The starting design was an antibody Fv set against the strands and neighbouring loops of a Pseudonocardiaceae protein, the coenzyme Q-binding protein COQ10 START domain-containing protein. All structures and outcomes here were computed, and none was tested by experiment.

Target sequence: MTGARYRFRSSWLLPGTVPERVFDVVTDLAGYPKWWSDVRAVRRVDDDTAELVCRSRLPFRIVVRMHRDHQDERTGLMRVRLSGDLDGTLAGAVRAAGAGTLLEITQDVQARKELLRRFDTVARPLFRANHALMMRRGHRGLSAYLA

Starting design: VH: QVQLQQSDAELVKPGASVKISCKASGYDITEDAIHWVKQKPEQGLEWIGYIKARSGKAKYNEKFKGKATLTADKSSSTAYMQLNSLTSEDSAVYFCKMSGADYWGQGTTLTVSS VL: DIVMTQSQKFMSTSLGNRVSVTCKASQNIKNAVAWFQQKPGQSPKTLIYSASIRISGVPDRFTGSGSGTDFTLTINNVQSEDLAEYFCQQEYTTPWTFGGGTKLEIK

Co-folded model of the target and the binder:
């Protein structure tokens, strides 16, 4: 029995910066704790994999491994496979948007079965709300970091 | 409960080959990389390489290319390191280690005696 | 390859004191440093990663600091069980490399 499936799409407008700089910062996973307060720690596992420890308002940490699947600076496209507390995919696309840059983020993830067994149908809105807050803080943090 | 169990100590002659095993229990090795580390008493620790069981992809420290071969068997949850053309310089304790989480095998002592 | 240098091979201290083990990288590795403790006859145990993040279960008296090229593991209120060898390791790029180790003696 698989965990609950979530699909998220986020659009981050980053004024006054070029796509190449946004791509470089977003693909530097080790730097995430510097600008994304919800990312407590990042540890490199191998050449293509990093482990992220994320703090949330929930009473537990979320630990996820990001496995690099595709990263192409020329096209601004990136994709990672997620494993751990969340399984699935995360994709990013960076493009110019006026005087700034637009970062499109799509996530297709399943929570682990143990998390769902402790939370019933009511847990989905709470998880979505927590995710939305984490993404808002990430957007604000990255904007401030790039300014 | 995650545990890494390595094969027993080995005493071998120069020129021989040996294959050290590292069996994981309580964990899916296809979601991690298994690293191997060499330790000599007076020379500290050296990273040998890693094997990713999901893909079969291995990465080696250049110093150990040709000396070490890393493989994994998903069905038995076991990673292997084969050491070839053994010399006294290969006498050491060898550890396997799961990435991310601090799971180290107990170590396998290799003694190459002429 | 990135060279990790621990300039002191031996250190001696008394119970309750504060000691600092240093590690220098041959190039900027940001905060990609781990610290290990190894007691005689045992496997290494990770204490700290990302220069300053303690592994769960590691006592508060162990702290890590530094960035760039200079890193420090500080042990406050040294206890008898802290008798061990301490290694730094860079996790910035392959091949991953270790410092030569610092043996801590407690008198």
């Amino acid at each position: 029995m698989t965990g609950a499936r979530y699909r998220f799409r986020s659009s981050w407008l980053l004024p006054g910066t070029v796509p190449e700089r946004v791509f470089d910062v977003v693909t530097d996973l080790a730097g995430y704790p510097k600008w994304w307060s919800d990312v407590r720690a990042v540890r490199r596992v191998d050449d293509d994999t990093a482990e992220l420890v994320c703090r949330s308002r929930l009473p537990f940490r979320i630990v996820v491994r990001m496995h690099r699947d595709h990263q192409d600076e020329r096209t601004g496209l990136m994709r990672v496979r997620l494993s751990g507390d969340l399984d699935g995919t995360l994709a990013g696309a960076v493009r110019a948007a006026g005087a700034g840059t637009l970062l499109e983020i799509t996530q297709d993830v399943q929570a682990r079965k143990e998390l769902l067994r402790r939370f019933d149908t009511v847990a989905r809105p709470l998880f979505r709300a927590n995710h939305a807050l984490m993404m808002r803080r990430g957007h604000r943090g990255l904007s401030a970091y790039l300014a | 409960q995650v545990q890494l169990q390595q094969s027993d100590a080995e005493l071998v002659k120069p020129g021989a080959s040996v294959k050290i095993s590292c069996k994981a229990s309580g964990y899916d090795i296809t979601e991690d990389a298994i690293h191997w580390v060499k330790q000599k008493p007076e020379q500290g620790l050296e990273w040998i390489g890693y094997i990713k069981a999901r893909s079969g992809k291995a990465k080696y420290n250049e110093k150990f290319k040709g000396k070490a071969t890393l493989t994994a068997d998903k069905s038995s949850s076991t990673a292997y390191m084969q050491l070839n053309s053994l010399t006294s310089e290969d006498s050491a304790v060898y550890f396997c280690k799961m990435s991310g989480a601090d799971y180290w095998g107990q170590g396998t002592t290799l003694t190459v005696s002429s | 390859d990135i060279v990790m240098t621990q300039s002191q091979k031996f250190m001696s201290t008394s119970l309750g004191n504060r000691v600092s083990v240093t590690c220098k990288a041959s190039q900027n590795i940001k905060n990609a440093v781990a610290w290990f403790q190894q007691k005689p006859g045992q496997s290494p145990k990770t204490l700290i990663y990302s220069a300053s993040i303690r592994i769960s279960g590691v006592p508060d008296r162990f702290t890590g600091s530094g960035s760039g090229t200079d890193f420090t593991l500080t042990i406050n209120n040294v206890q008898s069980e802290d008798l061990a060898e301490y290694f730094c390791q860079q996790e910035y790029t392959t091949p991953w490399t270790f410092g030569g180790g610092t043996k801590l003696e407690i008198k």

Numbering is sequential along each chain. H: and L: mark the binder's heavy and light chains, and target residues have no prefix.

The Fv straddled the target's A41–V45 strand, with H:H35, L:S50 and L:Y92 hydrogen-bonding to its backbone. Lysines in CDR-H2 paired with D46 and D47, while acidic residues in CDR-H1 faced R65 and R81.

## Variant 1: H:G100I

H:G100 in CDR-H3 only grazed R43, V45, E51 and R65. With H:G100I, the binder was predicted to grip the target far worse, and no reliable pose emerged. The loop, in this setting, may not have accommodated a branched side chain.

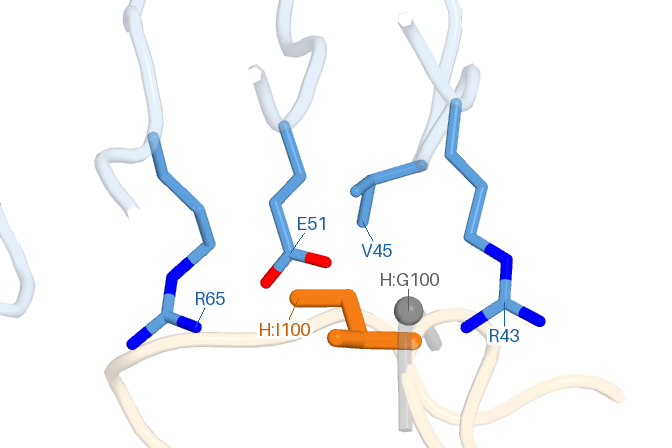
H:G100I near R43, V45, E51 and R65, with the old side chain gray, the new one orange and target residues blue. Only one of the repeated predictions is pictured each time, with dashes for its possible hydrogen bonds; the text follows the consensus of the predictions, so the two can differ.

## Variant 2: H:E31K, H:A33V, L:E91M

In CDR-H1, H:E31 formed a salt bridge with R81 and hydrogen bonds with R65 and S83, and H:A33 brushed D46. L:E91 in CDR-L3 paired with R43. Compared with the running best, this variant showed a large loss of predicted affinity. Its placement was uncertain. Removing two acids that faced arginines plausibly hurt, though no single mutation could be blamed.

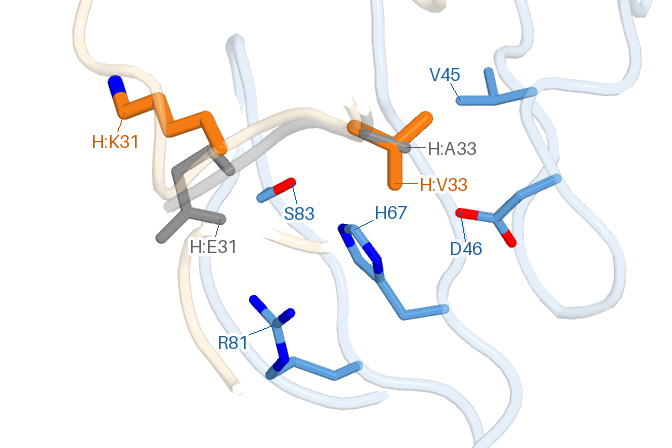
H:E31K and H:A33V, laid onto the earlier pose, near V45, D46, R81 and S83.

## Variant 3: H:Y27F

H:Y27 in CDR-H1 hydrogen-bonded to R65. In the H:Y27F variant, modelled recognition was about equal to that of the running best. Phenylalanine, lacking the hydroxyl, made no lasting contact, so that bond seemed dispensable. The starting design remained the running best.

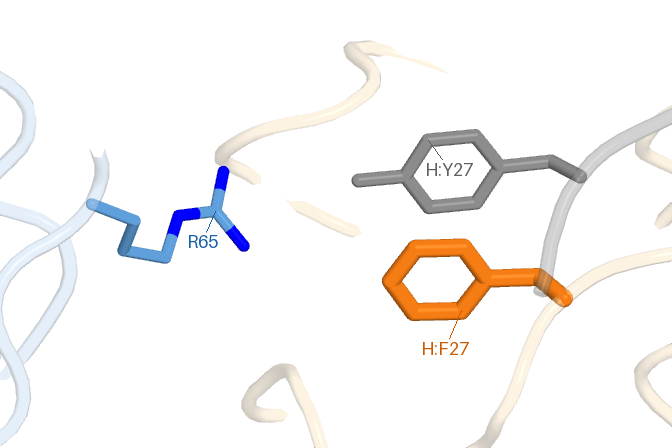
H:Y27F beside R65.

## Variant 4: L:A32L

L:A32 in CDR-L1 had no consistent contact with the target. The prediction for L:A32L was improved binding. Leucine reached A30 on a target helix, and this new nonpolar contact apparently outweighed a lost hydrogen bond between H:S99 and the V45 backbone. The mutation was carried forward.

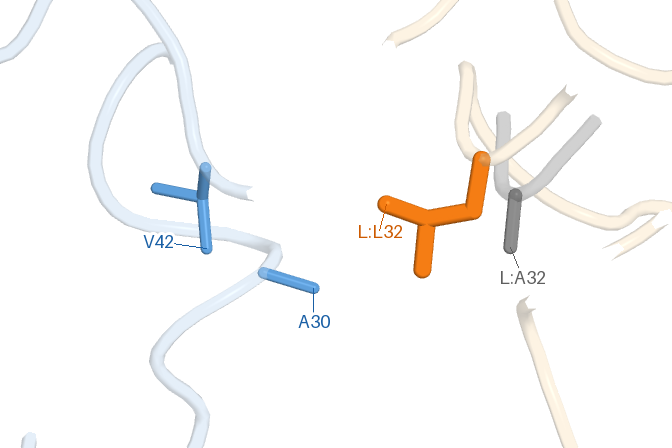
L:A32L near A30 and V42.

## Variant 5: H:D32Q

H:D32 in CDR-H1 lay against R65 and formed a salt bridge with it. With H:D32Q, the binder was expected to grip the target worse. Glutamine still touched R65 but offered no charge. H:E31 switched from R81 to R65, and H:S99 lost a backbone bond to R43, so the cost may have spread beyond the mutated residue.

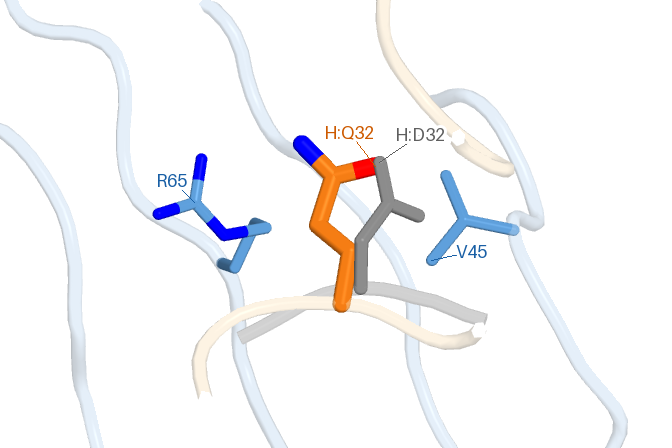
H:D32Q near V45 and R65.

## Variant 6: L:K30W

L:K30 in CDR-L1 formed a salt bridge with D28. Against the running best, the binder carrying L:K30W showed essentially no change in predicted affinity. Tryptophan lay across helix residues A30, G31 and K34, and L:Y92 also reached A30. The added packing probably just offset the lost charge pair, and lysine stayed.

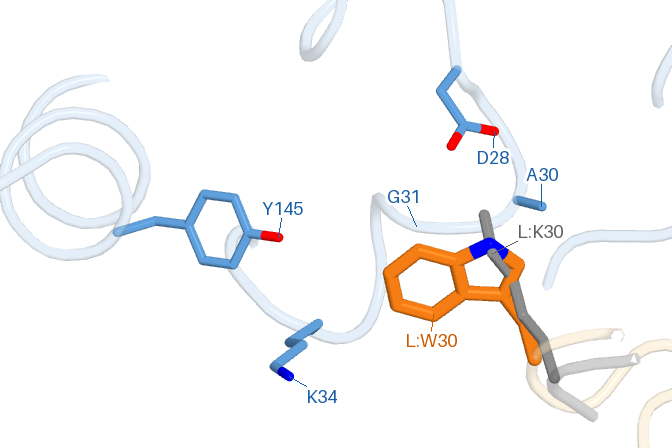
L:K30W near D28, A30, G31, K34 and Y145.

## Variant 7: H:S99P

H:S99 in CDR-H3 rested on V45 and bonded to R43 through its backbone. In the H:S99P variant, computed recognition improved over the running best. Proline kept both contacts, perhaps stiffening the loop in a useful shape. H:Y50 gained contact with D47 and H:K97 no longer sat near the like-charged R43, although H:D32 lost its salt bridge. This became the running best.

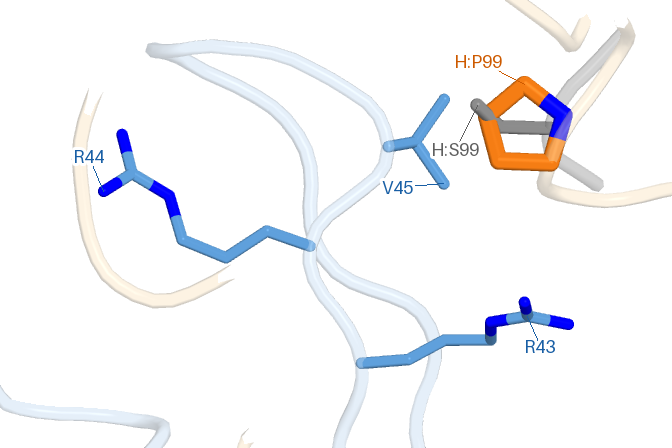
H:S99P beside R43, R44 and V45.

## Variant 8: H:Y27L, H:H35F, L:Y49E

H:Y27 bonded to R65, H:H35 in CDR-H1 bonded to the V45 backbone, and framework residue L:Y49 leaned on R43. Binding was predicted to be severely impaired by these mutations, with no dependable pose. Since the H:Y27 hydroxyl had seemed dispensable, losing the histidine's bond or the L:Y49 ring was the likelier cause.

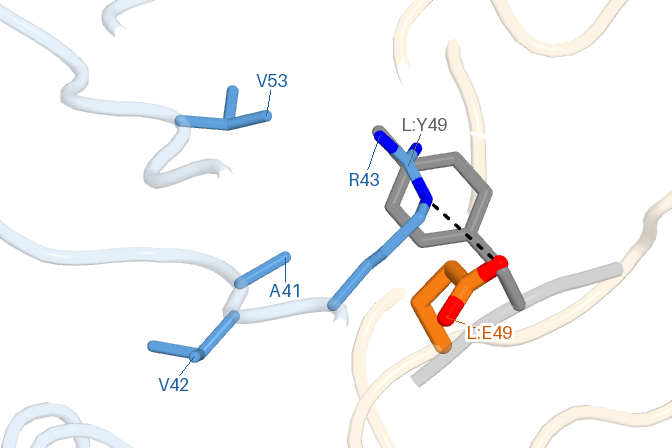
L:Y49E near A41, V42, R43 and V53.

## Variant 9: H:A33S, H:G100I, L:N31S

H:A33 sat against D46, H:G100 skimmed E51 and R65, and L:N31 in CDR-L1 brushed A30. With these three mutations, the modelled binder gripped the target better. H:S33 added a hydrogen bond to the V45 backbone, H:I100 packed against V45 and R65, and L:S31 made no stable contact.

H:G100I had fared badly alone, so its effect apparently depended on context, perhaps on the proline now beside it. All three were kept, with credit unresolved.

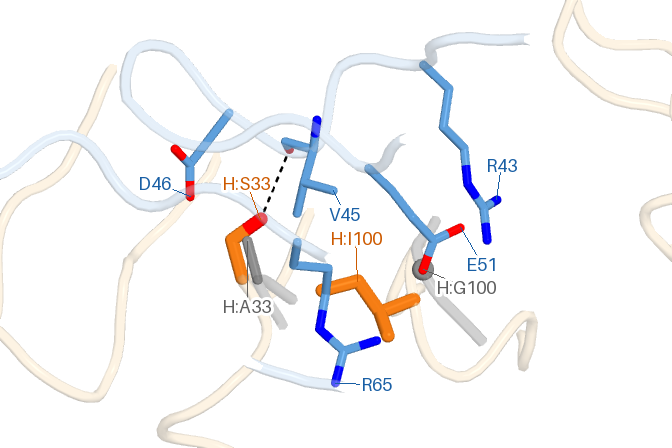
H:G100I and H:A33S near R43, V45, D46, E51 and R65.

## Variant 10: H:I100F, L:S50M, L:Y92I

H:I100 touched V45 and R65, L:S50 in CDR-L2 bonded to the V42 backbone, and the backbone of L:Y92 in CDR-L3 bonded to R44. Relative to the running best, predicted affinity fell sharply. H:F100 spread onto T49, A50 and E51, and L:I92 kept its backbone bond. L:M50 replaced a hydrogen bond with packing on A41 and V42, while L:K30 lost D28. Broader contact may not have repaid those polar losses.

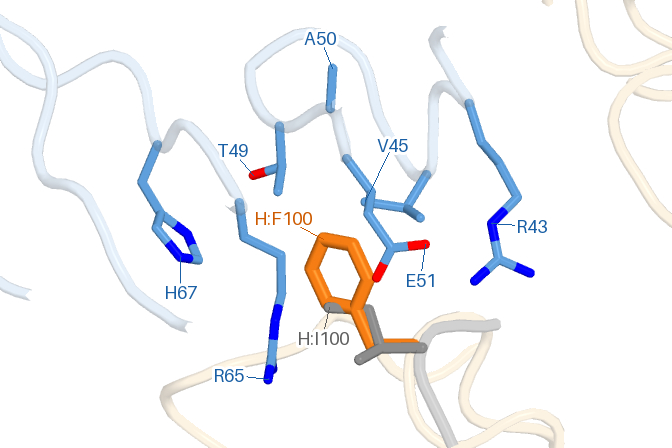
H:I100F amid V45, T49, A50, E51 and R65.

## Variant 11: H:S33A, L:S50D, L:T94S

H:S33 touched D46 and bonded to the V45 backbone, L:S50 bonded to the V42 backbone, and L:T94 in CDR-L3 grazed D47. In this variant, predicted recognition roughly matched the running best. Alanine gave up its position's hydrogen bond, aspartate preserved the one to V42, and L:S94 and L:W96 gained bonds to D47. Gains and losses may have cancelled, and nothing was adopted.

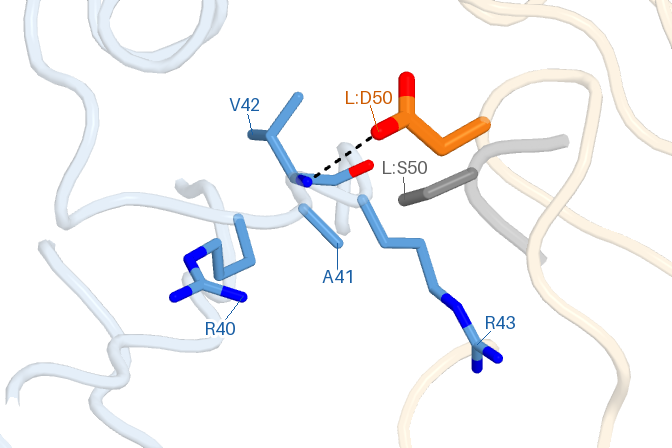
L:S50D near R40, A41, V42 and R43.

## Variant 12: H:Y50L, L:L32R, L:Y49H

H:Y50 in CDR-H2 lay over D46 and D47, hydrogen-bonding to the latter. L:L32 contacted A30 and R44, and L:Y49 contacted R43 and V53. The computed result was greatly impaired binding, without a trustworthy pose. Two tyrosines were gone and a positive charge had been introduced near R44, and any of these changes could have been responsible.

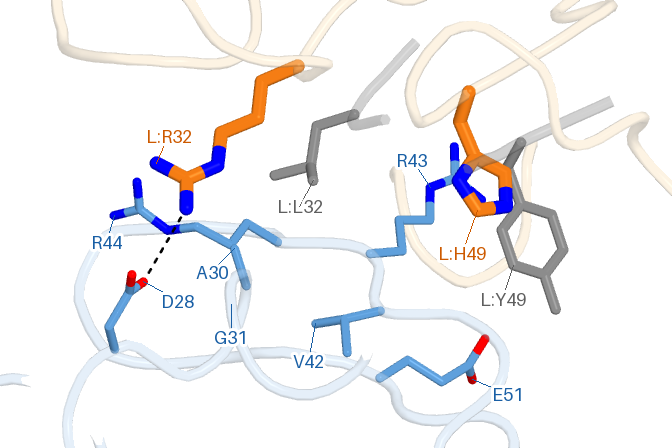
L:L32R and L:Y49H near A30, V42, R43 and R44.

## Variant 13: H:P99R

H:P99 sat on V45, with its backbone bonded to R43. With H:P99R, the predicted grip was far worse. No convincing pose was found. Where compact serine and proline had fitted, arginine probably crowded the strand and brought positive charge too near R43 and R44.

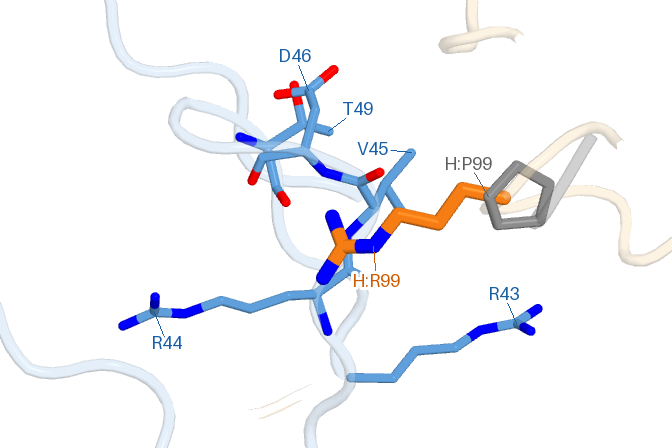
H:P99R, laid onto the earlier pose, near R43, R44, V45 and D46.

## Variant 14: H:S33H

H:S33 nestled against D46 and bonded to the V45 backbone. Compared with the running best, the H:S33H binder showed a large loss of modelled affinity and could not be placed with confidence. Alanine and serine had both been tolerated, suggesting that the space was too tight for a ring.

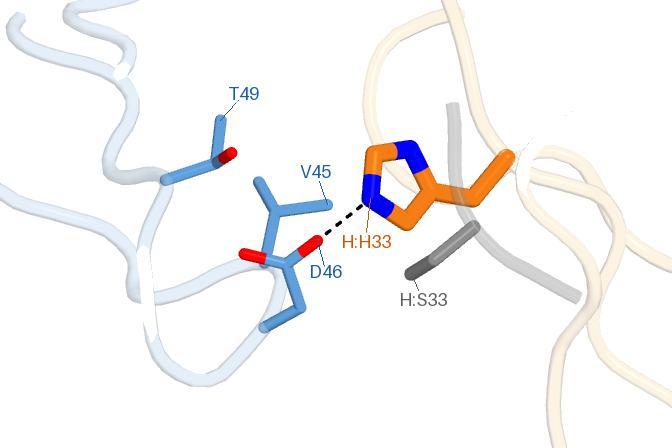
H:S33H near V45, D46 and T49.

## Variant 15: H:S55N, L:K30W, L:T93I

L:K30 paired with D28 and touched A30, while H:S55 in CDR-H2 and L:T93 in CDR-L3 had no persistent contacts. In this variant, predicted recognition improved over the running best. L:W30 again covered A30, G31 and K34, but now also hydrogen-bonded to D28, as did L:Y92. The H:S33 bond moved from V45 to D46.

H:N55 and L:I93 still made no lasting contact. Since L:K30W alone had been neutral earlier, the gain may have needed these partners or the intervening mutations. All three were carried forward.

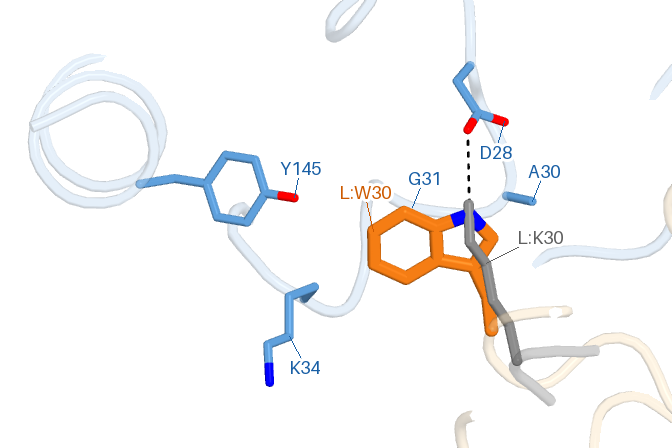
L:K30W beside D28, A30, G31, K34 and Y145.

## Variant 16: L:T94K

L:T94 now hydrogen-bonded to D47. The prediction for L:T94K was impaired binding. Lysine formed a salt bridge with D47, but H:K59 lost its own, and H:E31 lost its pairing with R65. The new charge seemingly displaced an existing partner instead of adding one, so threonine stayed.

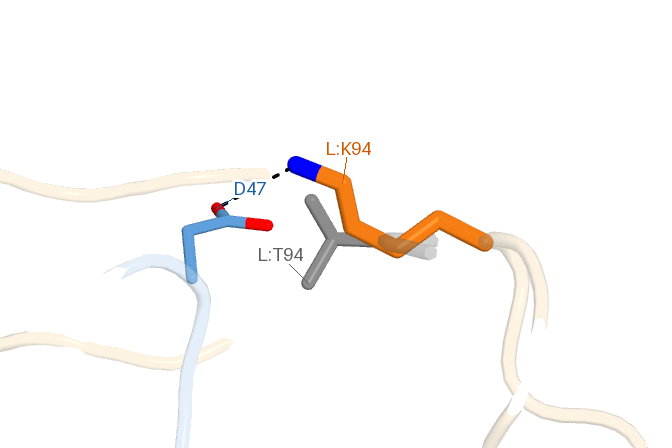
L:T94K beside D47.

## What the predictions favor

Variant 15 was the best design overall, predicted to bind far better than the start and with a confidently modelled interface. It carried H:A33S, H:S55N, H:S99P, H:G100I, L:K30W, L:N31S, L:A32L and L:T93I.

Final design: VH: QVQLQQSDAELVKPGASVKISCKASGYDITEDSIHWVKQKPEQGLEWIGYIKARNGKAKYNEKFKGKATLTADKSSSTAYMQLNSLTSEDSAVYFCKMPIADYWGQGTTLTVSS VL: DIVMTQSQKFMSTSLGNRVSVTCKASQNIWSLVAWFQQKPGQSPKTLIYSASIRISGVPDRFTGSGSGTDFTLTINNVQSEDLAEYFCQQEYITPWTFGGGTKLEIK

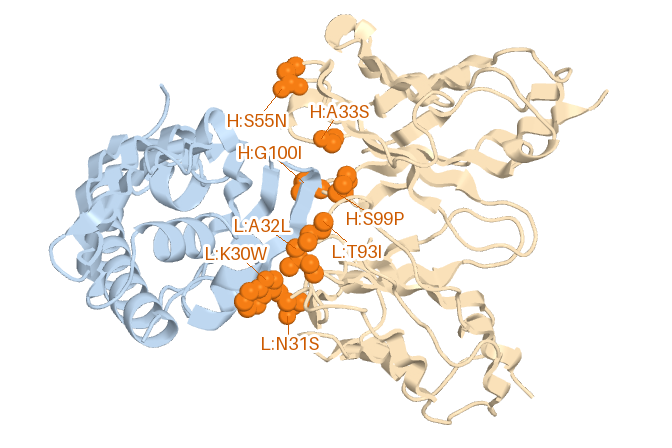
The final complex, with the target pale blue, the binder pale orange and side chains that differ from the start as orange spheres.

Along the A41–V45 strand, the predictions favored a close fit, with proline at H:99, a small residue at H:33 and, in this background, isoleucine at H:100. Side chains able to hydrogen-bond to the strand's backbone sat at H:35 and L:50. At the A30 helix, leucine at L:32 helped by itself, whereas tryptophan at L:30 featured in a gain only alongside other mutations.

The charged edges suited complementary partners: lysines H:K52, H:K59 and H:K57 for D46, D47 and D48, and acids at H:31 and H:102 for R65 and R43. Aspartate was also preferred to glutamine at H:32. Tyrosines at H:50, L:49 and L:92 seemed worth keeping, though each was replaced only in combinations.

The predictions argued against bulky residues at H:33 and H:99, added positive charge near the target's arginines, and a second lysine competing for D47.